Scientist: The target is an HPr family phosphocarrier protein from Marinococcus: MREVIVNIDSKQTISELSNLLQPFKAEVYLRKASEGNVQEINLKSFLGLVSTRLENGERVYLLAEGEDKEKALDAVEEYLS

The starting antibody Fv is: VH: EVQLVQSGAEVKKPGASVKVSCKASGYYFIFFSMYWVRQAPGQGLEWIGEIKPADGETNFNEKFKSRATLTVDTSTSTAYLELSSLRSEDTAVYYCARGRHMKYWGQGTLVTVSS VL: DIQMTQSPSSLSASVGDRVTITCKASQNVEYLVAWFQQKPGKAPKGLIRSASLLNSGVPSRFSGSGSGTDFTLTISSLQPEDFATYYCQQSYSIPWTFGQGTKVEIK

Backbone model:
Amino acid sequence: MREVIVNIDSKQTISELSNLLQPFKAEVYLRKASEGNVQEINLKSFLGLVSTRLENGERVYLLAEGEDKEKALDAVEEYLS
Amino acid sequence: EVQLVQSGAEVKKPGASVKVSCKASGYYFIFFSMYWVRQAPGQGLEWIGEIKPADGETNFNEKFKSRATLTVDTSTSTAYLELSSLRSEDTAVYYCARGRHMKYWGQGTLVTVSS
Amino acid sequence: DIQMTQSPSSLSASVGDRVTITCKASQNVEYLVAWFQQKPGKAPKGLIRSASLLNSGVPSRFSGSGSGTDFTLTISSLQPEDFATYYCQQSYSIPWTFGQGTKVEIK
Repeated sequence: MREVIVNIDSKQTISELSNLLQPFKAEVYLRKASEGNVQEINLKSFLGLVSTRLENGERVYLLAEGEDKEKALDAVEEYLS
Repeated sequence: EVQLVQSGAEVKKPGASVKVSCKASGYYFIFFSMYWVRQAPGQGLEWIGEIKPADGETNFNEKFKSRATLTVDTSTSTAYLELSSLRSEDTAVYYCARGRHMKYWGQGTLVTVSS
Repeated sequence: DIQMTQSPSSLSASVGDRVTITCKASQNVEYLVAWFQQKPGKAPKGLIRSASLLNSGVPSRFSGSGSGTDFTLTISSLQPEDFATYYCQQSYSIPWTFGQGTKVEIK
């Protein structure tokens, strides 16, 4: 599990994460608090991403499974922070 | 394993240019910004600028903007810093560092500018 | 440019001591602060990202805190390998700037 504090600029969109993750075999998930609950999003799922809102300063948690999970987590961390 | 291997030490005269290379391995080069930082002997760290390998976008410390050029060659996963119109105060170790948090650094390249 | 001012400039401490280094930004940088360790003759190494998040492979005795203008790096129990110079750095606005450094010496 990898912790990230969100810091993205106005040119970035969360939905681009599905494209960023295309070369990776790992499945990558994001967990965040949402309206008093825990939300988990599959970052390879475009539909999941378009319904997700992230705000700068928000603390989120990244999880991954697969042989290249550390490289995929590095790329997502770079994108979101 | 992430590695950043820089070119060797350089000795230059005032007014010359220097080009330092930083060869990256162990990760997908285009996903991470490359940063350049220098350290004069016995001094602290000074941020020069960044380059985004995906599109070549650069951001500079204005102090260096007129003399510094940052480039990448994505086919060799190599970043370059070129600094022109060298002065004695440009004598420093020049570092490349990967990513917005600069977790991984090259070994440094000593550039000495003397008459 | 945003000035980052570290305190102290140097300190001497014994193995096992709790060491605290502070960094003050000349304006609000939110949480966008990193901490680096540099040993003589070596490149810096990233310890802390986003003010408080420990980089992977960094010993858990290192911790960071703060937001806005006041930031702290803490070493809970100083080890012999922690003899180094420590730098804070803001990434809130260009140019990114470093503190002047804090040299930690073993007593």

Where does it sit?

Colleague: All structures and outcomes here are computed, not measured. H: and L: mark the heavy and light chains, each numbered sequentially; unprefixed residues are the target's. The heavy loops cover a hydrophobic patch at P23, F24 and A75, the neighboring acids D74 and E78, and terminal S81. The light chain lies along the strand from E3 to V6 and reaches E77.

Scientist: If H:S33M/H:R98S were built, would it beat the starting design?

Colleague: Probably not; it is predicted to fall far short, with no reliable pose. H:S33 makes a backbone hydrogen bond to E78, and H:R98 a salt bridge with D74. Serine cannot replace that charge, though methionine's bulk may also matter.

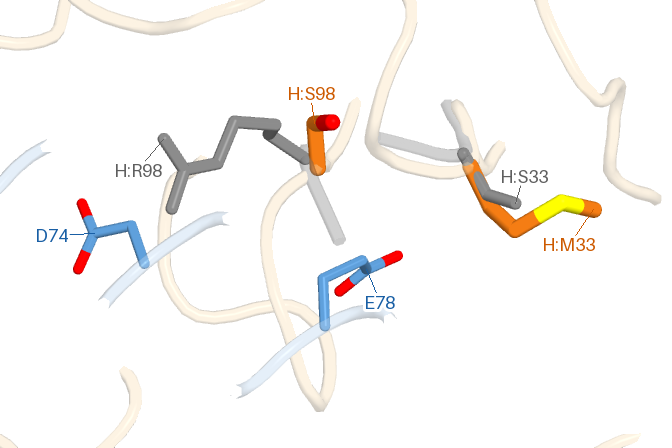
H:S33M/H:R98S overlaid on the earlier pose near D74 and E78, with old side chains gray, new ones orange and target residues blue. Throughout, dashed lines are the polar contacts of just the one model drawn; the discussion ignores those that don't recur across predictions.

Scientist: Is H:F31Y/H:S33N deleterious to binding?

Colleague: No, it is predicted to help, and becomes the working design. In CDR-H1, H:Y31 keeps the phenylalanine's packing on P23 and F24, trades A75 for L20, and hydrogen-bonds to L20's backbone. H:N33 retains the bond to E78, and H:Y28 gains P23. The new hydroxyl plausibly anchors the ring, but neither swap is tested alone.

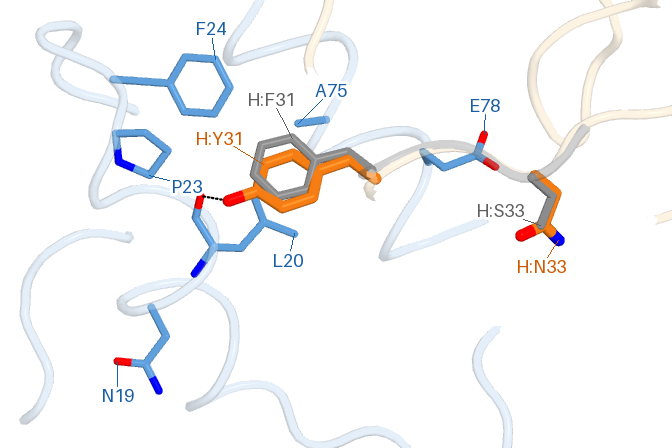
H:F31Y/H:S33N with L20, P23, F24, A75 and E78.

Scientist: Briefly, H:R100K/L:Y31F and binding?

Colleague: A predicted improvement, so both swaps carry forward. In CDR-H3, H:K100 keeps the arginine's contacts, adding a hydrogen bond to E78's backbone and packing on S81. Lysine may fit this helix end better. In CDR-L1, L:F31 gives up the bond to V6's backbone but packs on N7 as well as I5 and G57.

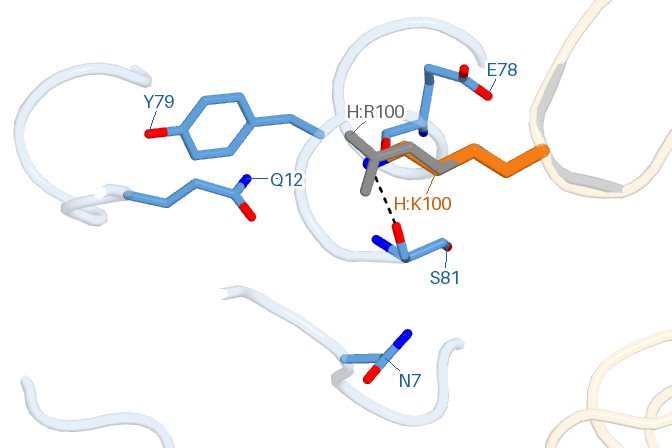
H:R100K near E78, Y79 and S81.

Scientist: Would H:G26A/H:Y31L/L:S50L outdo the working design?

Colleague: Probably not; it models far worse, without a dependable pose. Leucine lacks the ring and hydroxyl that H:Y31 uses around L20. The other swaps add bulk where H:G26 grazes K71 and L:S50 rests on I5, so crowding is also possible.

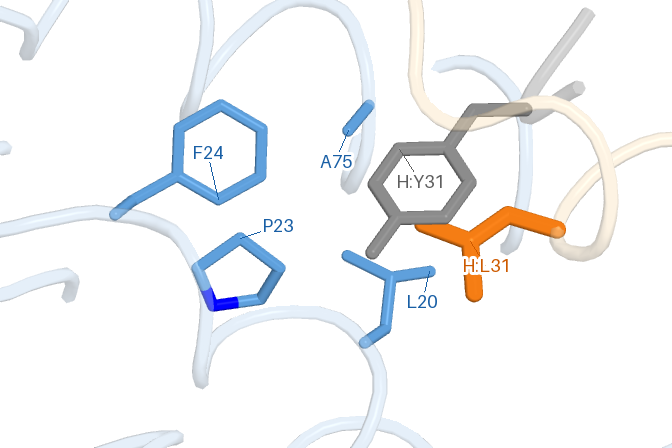
H:Y31L near L20, P23, F24 and A75.

Scientist: Does H:Y31E/L:R49Y harm binding?

Colleague: Yes, severely, in the prediction. H:E31 keeps only F24, and a carboxylate probably suits that nonpolar patch poorly. Framework residue L:R49 bonds to E3's backbone and forms a salt bridge with E77; tyrosine retains just a hydrogen bond and packing at E77. H:K103 picks up a bridge to E77, but H:N33 loses its bond to E78.

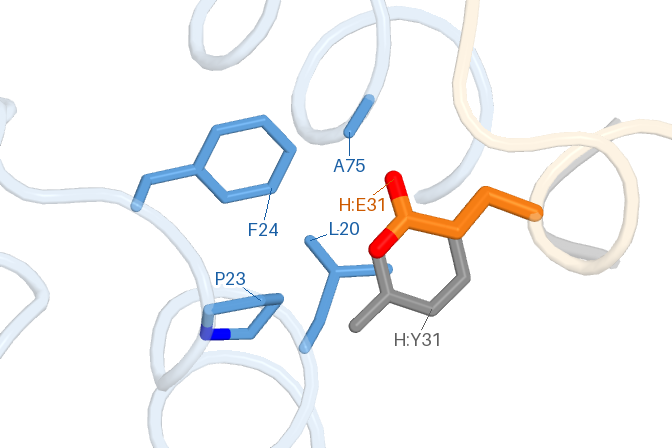
H:Y31E near L20, P23, F24 and A75.

Scientist: What does H:K100Q/H:Y104A do?

Colleague: It is expected to impair binding greatly, and no trustworthy pose emerges. Glutamine removes the positive charge beside E78 and S81. H:Y104 only brushes D74, but its ring might support the loop.

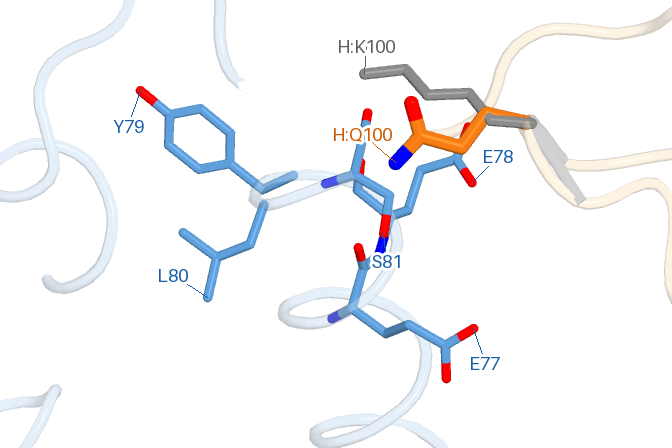
H:K100Q overlaid on the earlier pose near E78, Y79 and S81.

Scientist: Would H:Y31D/H:D55N/L:F31L bind better?

Colleague: Probably not; it is predicted to fall short. H:D31 packs only on L20, while L:L31 scarcely reaches I5, so two aromatic contact surfaces shrink together. H:55 has no lasting contact either way. H:G26 gains a backbone bond to K71, and H:K100 loses its packing on S81.

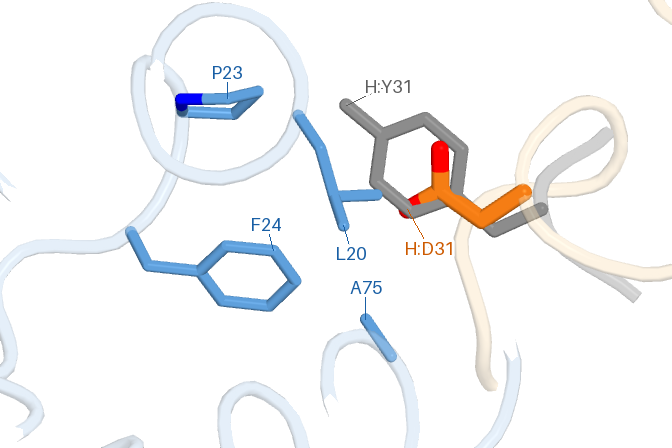
H:Y31D near L20, P23, F24 and A75.

Scientist: Is H:Y31M/H:G99Y deleterious?

Colleague: Yes, strongly so by prediction, with no settled pose. Methionine is hydrophobic but cannot reproduce tyrosine's bond to L20. H:G99 just grazes E78, and a large ring there may crowd the target or distort CDR-H3.

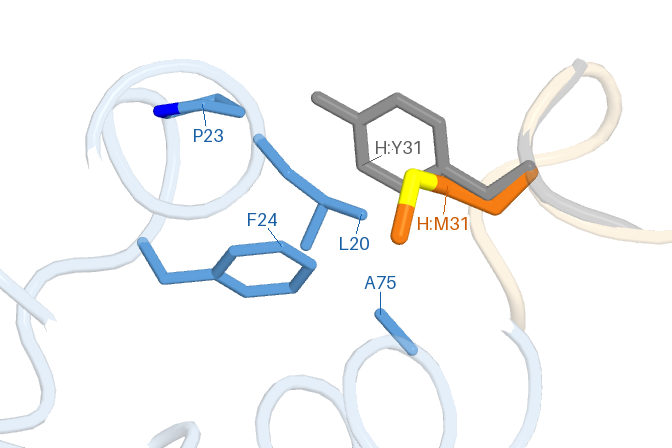
H:Y31M overlaid on the earlier pose near L20, P23, F24 and A75.

Scientist: And H:F32M/L:L32K/L:R49K?

Colleague: No clear predicted effect, so the working design stays. H:M32 holds D74 and E78 but drops the phenylalanine's contact with A75. L:K32 hydrogen-bonds to N7, where leucine packs, and L:K49 preserves the E3 bond and E77 bridge. H:Y31 gains A75 but loses P23 and its L20 bond. Gains and losses may cancel.

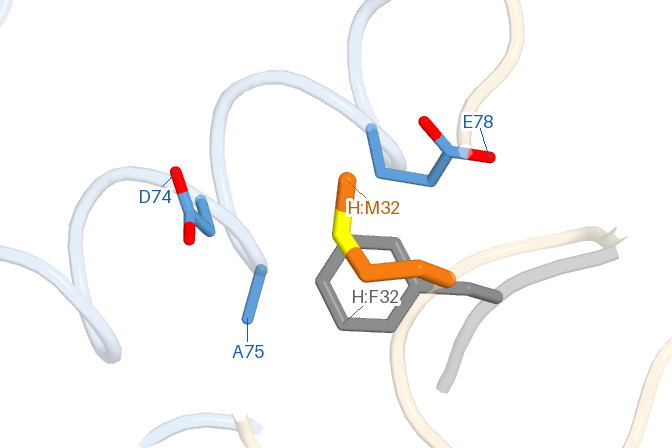
H:F32M near D74, A75 and E78.

Scientist: Would the H:I30T/H:K103S/L:Y92K mutant beat the working design?

Colleague: Most likely, by the prediction, and it takes over. None of these positions touches the target steadily, before or after. H:Y31 exchanges P23 for A75, but the contacts don't explain the gain.

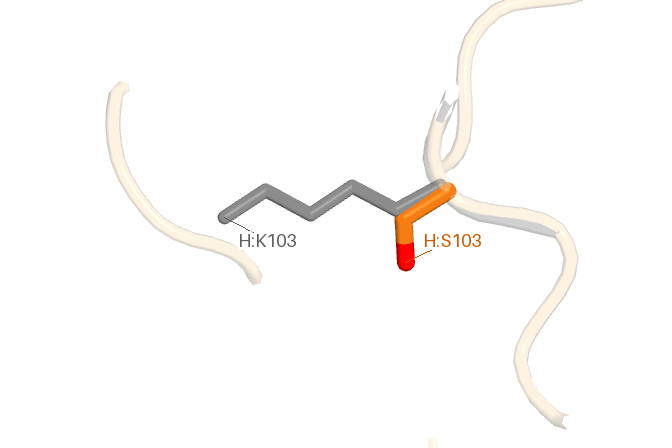
H:K103S, with no target residue close enough to draw.

Scientist: Does H:R98T/L:S52Y hurt binding?

Colleague: Yes, it models far worse and yields no credible pose. Threonine cannot form the salt bridge with D74. In CDR-L2, L:S52 lies at the fringe by I5 and R59, where tyrosine could be too large.

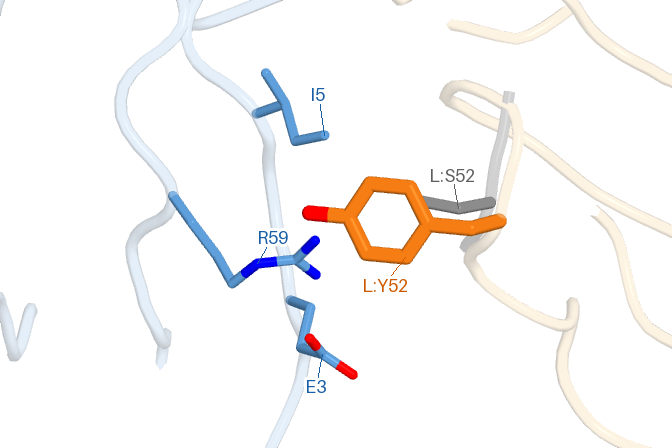
L:S52Y overlaid on the earlier pose near E3, I5 and R59.

Scientist: Briefly, H:Y31F/H:K100G?

Colleague: A large predicted loss, with the pose unresolved. Phenylalanine lacks the hydroxyl for L20, but the starting design docks with it. That makes me suspect glycine, which strips away the side chain against E78 and S81 and may loosen the loop.

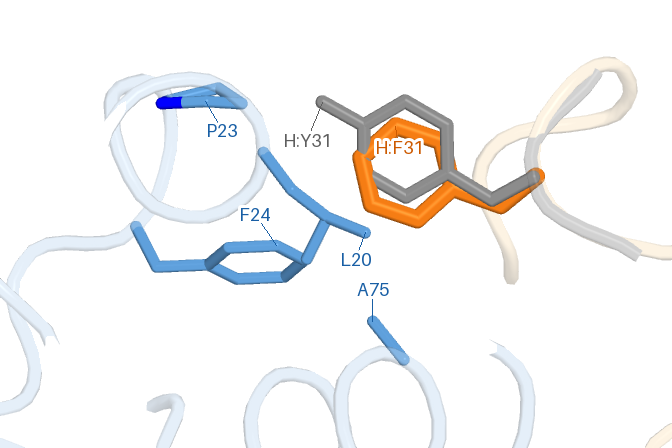
H:Y31F overlaid on the earlier pose near L20, P23, F24 and A75.

Scientist: Would H:F32P/L:S52Y come out ahead?

Colleague: Probably not; it is predicted to trail far behind. H:P32 keeps E78 but loses D74 and A75, and H:Y31 loses its L20 bond, perhaps because proline reshapes the loop. L:Y52 only skims R59. It appears in two poor mutants, though never alone.

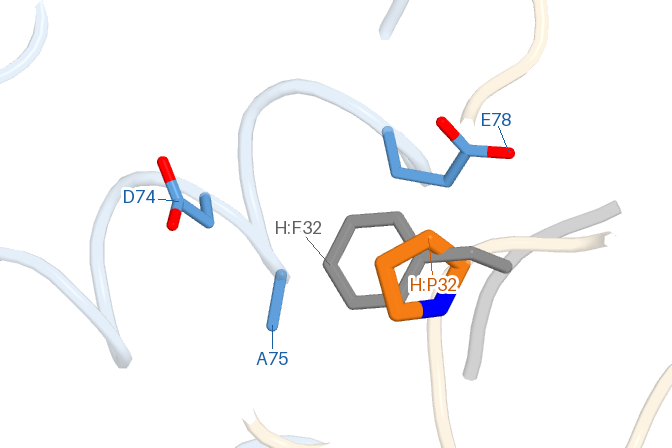
H:F32P near D74, A75 and E78.

Scientist: Is H:Y28N/H:R98K deleterious?

Colleague: Yes, according to the prediction. H:N28 keeps F24 but loses the tyrosine's packing on P23. H:K98 hardly meets D74, suggesting that the salt bridge needs arginine's reach as well as its charge.

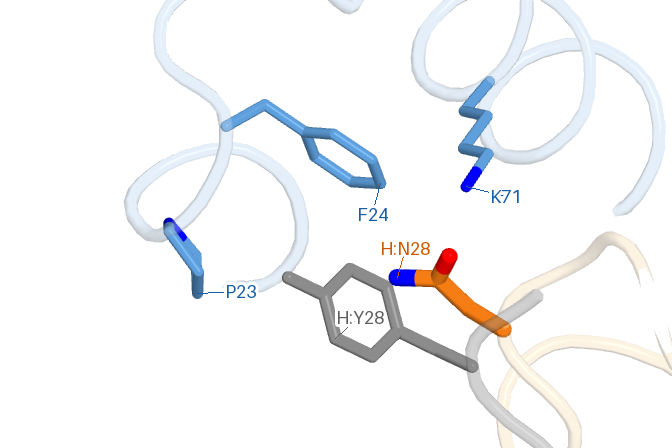
H:Y28N near P23, F24 and K71.

Scientist: What about H:Y28L/H:F32Y/L:R49N?

Colleague: Predicted binding is about even, so it isn't adopted. H:L28 covers both P23 and F24, as tyrosine does. H:Y32 keeps the ring's packing and adds a bond to A75's backbone. L:N49 loses the E3 bond and E77 bridge; either those are dispensable or the other swaps compensate.

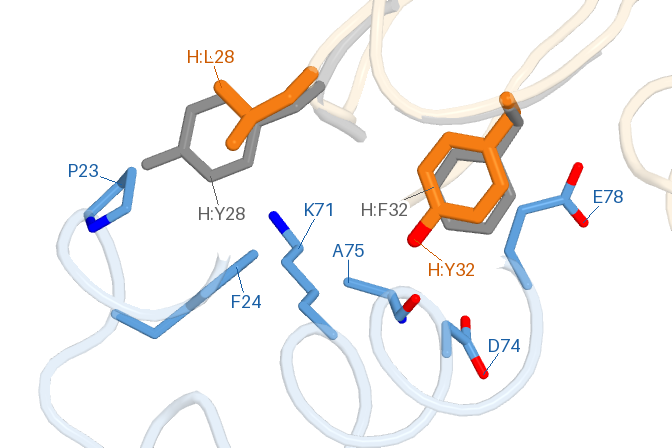
H:F32Y/H:Y28L near P23, F24, D74, A75 and E78.

Scientist: Which design is best overall?

Colleague: The one carrying H:I30T/H:F31Y/H:S33N/H:R100K/H:K103S/L:Y31F/L:Y92K, predicted to bind far better than the start, with a confidently modelled interface: VH: EVQLVQSGAEVKKPGASVKVSCKASGYYFTYFNMYWVRQAPGQGLEWIGEIKPADGETNFNEKFKSRATLTVDTSTSTAYLELSSLRSEDTAVYYCARGKHMSYWGQGTLVTVSS VL: DIQMTQSPSSLSASVGDRVTITCKASQNVEFLVAWFQQKPGKAPKGLIRSASLLNSGVPSRFSGSGSGTDFTLTISSLQPEDFATYYCQQSKSIPWTFGQGTKVEIK

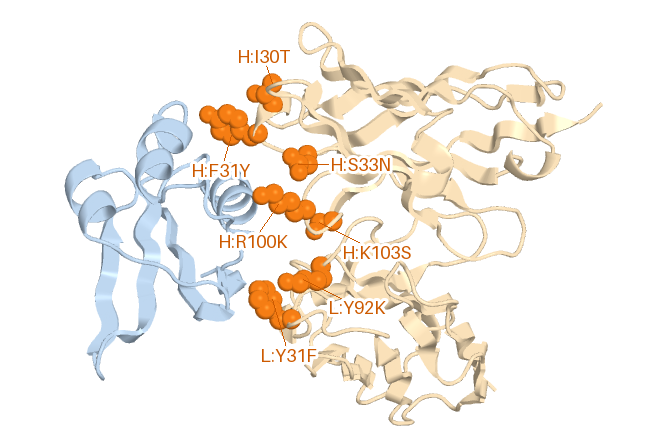
The final complex, with the target pale blue, the binder pale orange and side chains that differ from the start as orange spheres.

Scientist: So what does this target want?

Colleague: Every mutant combines swaps, so individual preferences are inferences. The predictions favor hydrophobic cover around F24: tyrosine at H:31, bonded to L20's backbone, and tyrosine or perhaps leucine at H:28. They favor a large side chain at H:32 across D74 and E78, arginine at H:98 for D74, and lysine at H:100 against E78 and S81, supported by hydrogen bonds from H:N33 and H:H101.

On the light chain, they favor phenylalanine at L:31 over I5, N7 and G57, with L:S50 and L:L53 retained along the strand. L:R49 pairs with E77 but appears more replaceable.

The predictions argue against acidic or aliphatic residues at H:31, proline at H:32, shortening H:R98 and removing the charge at H:100. Added bulk at H:99, L:50 or L:52 also appears only in poorly scoring company.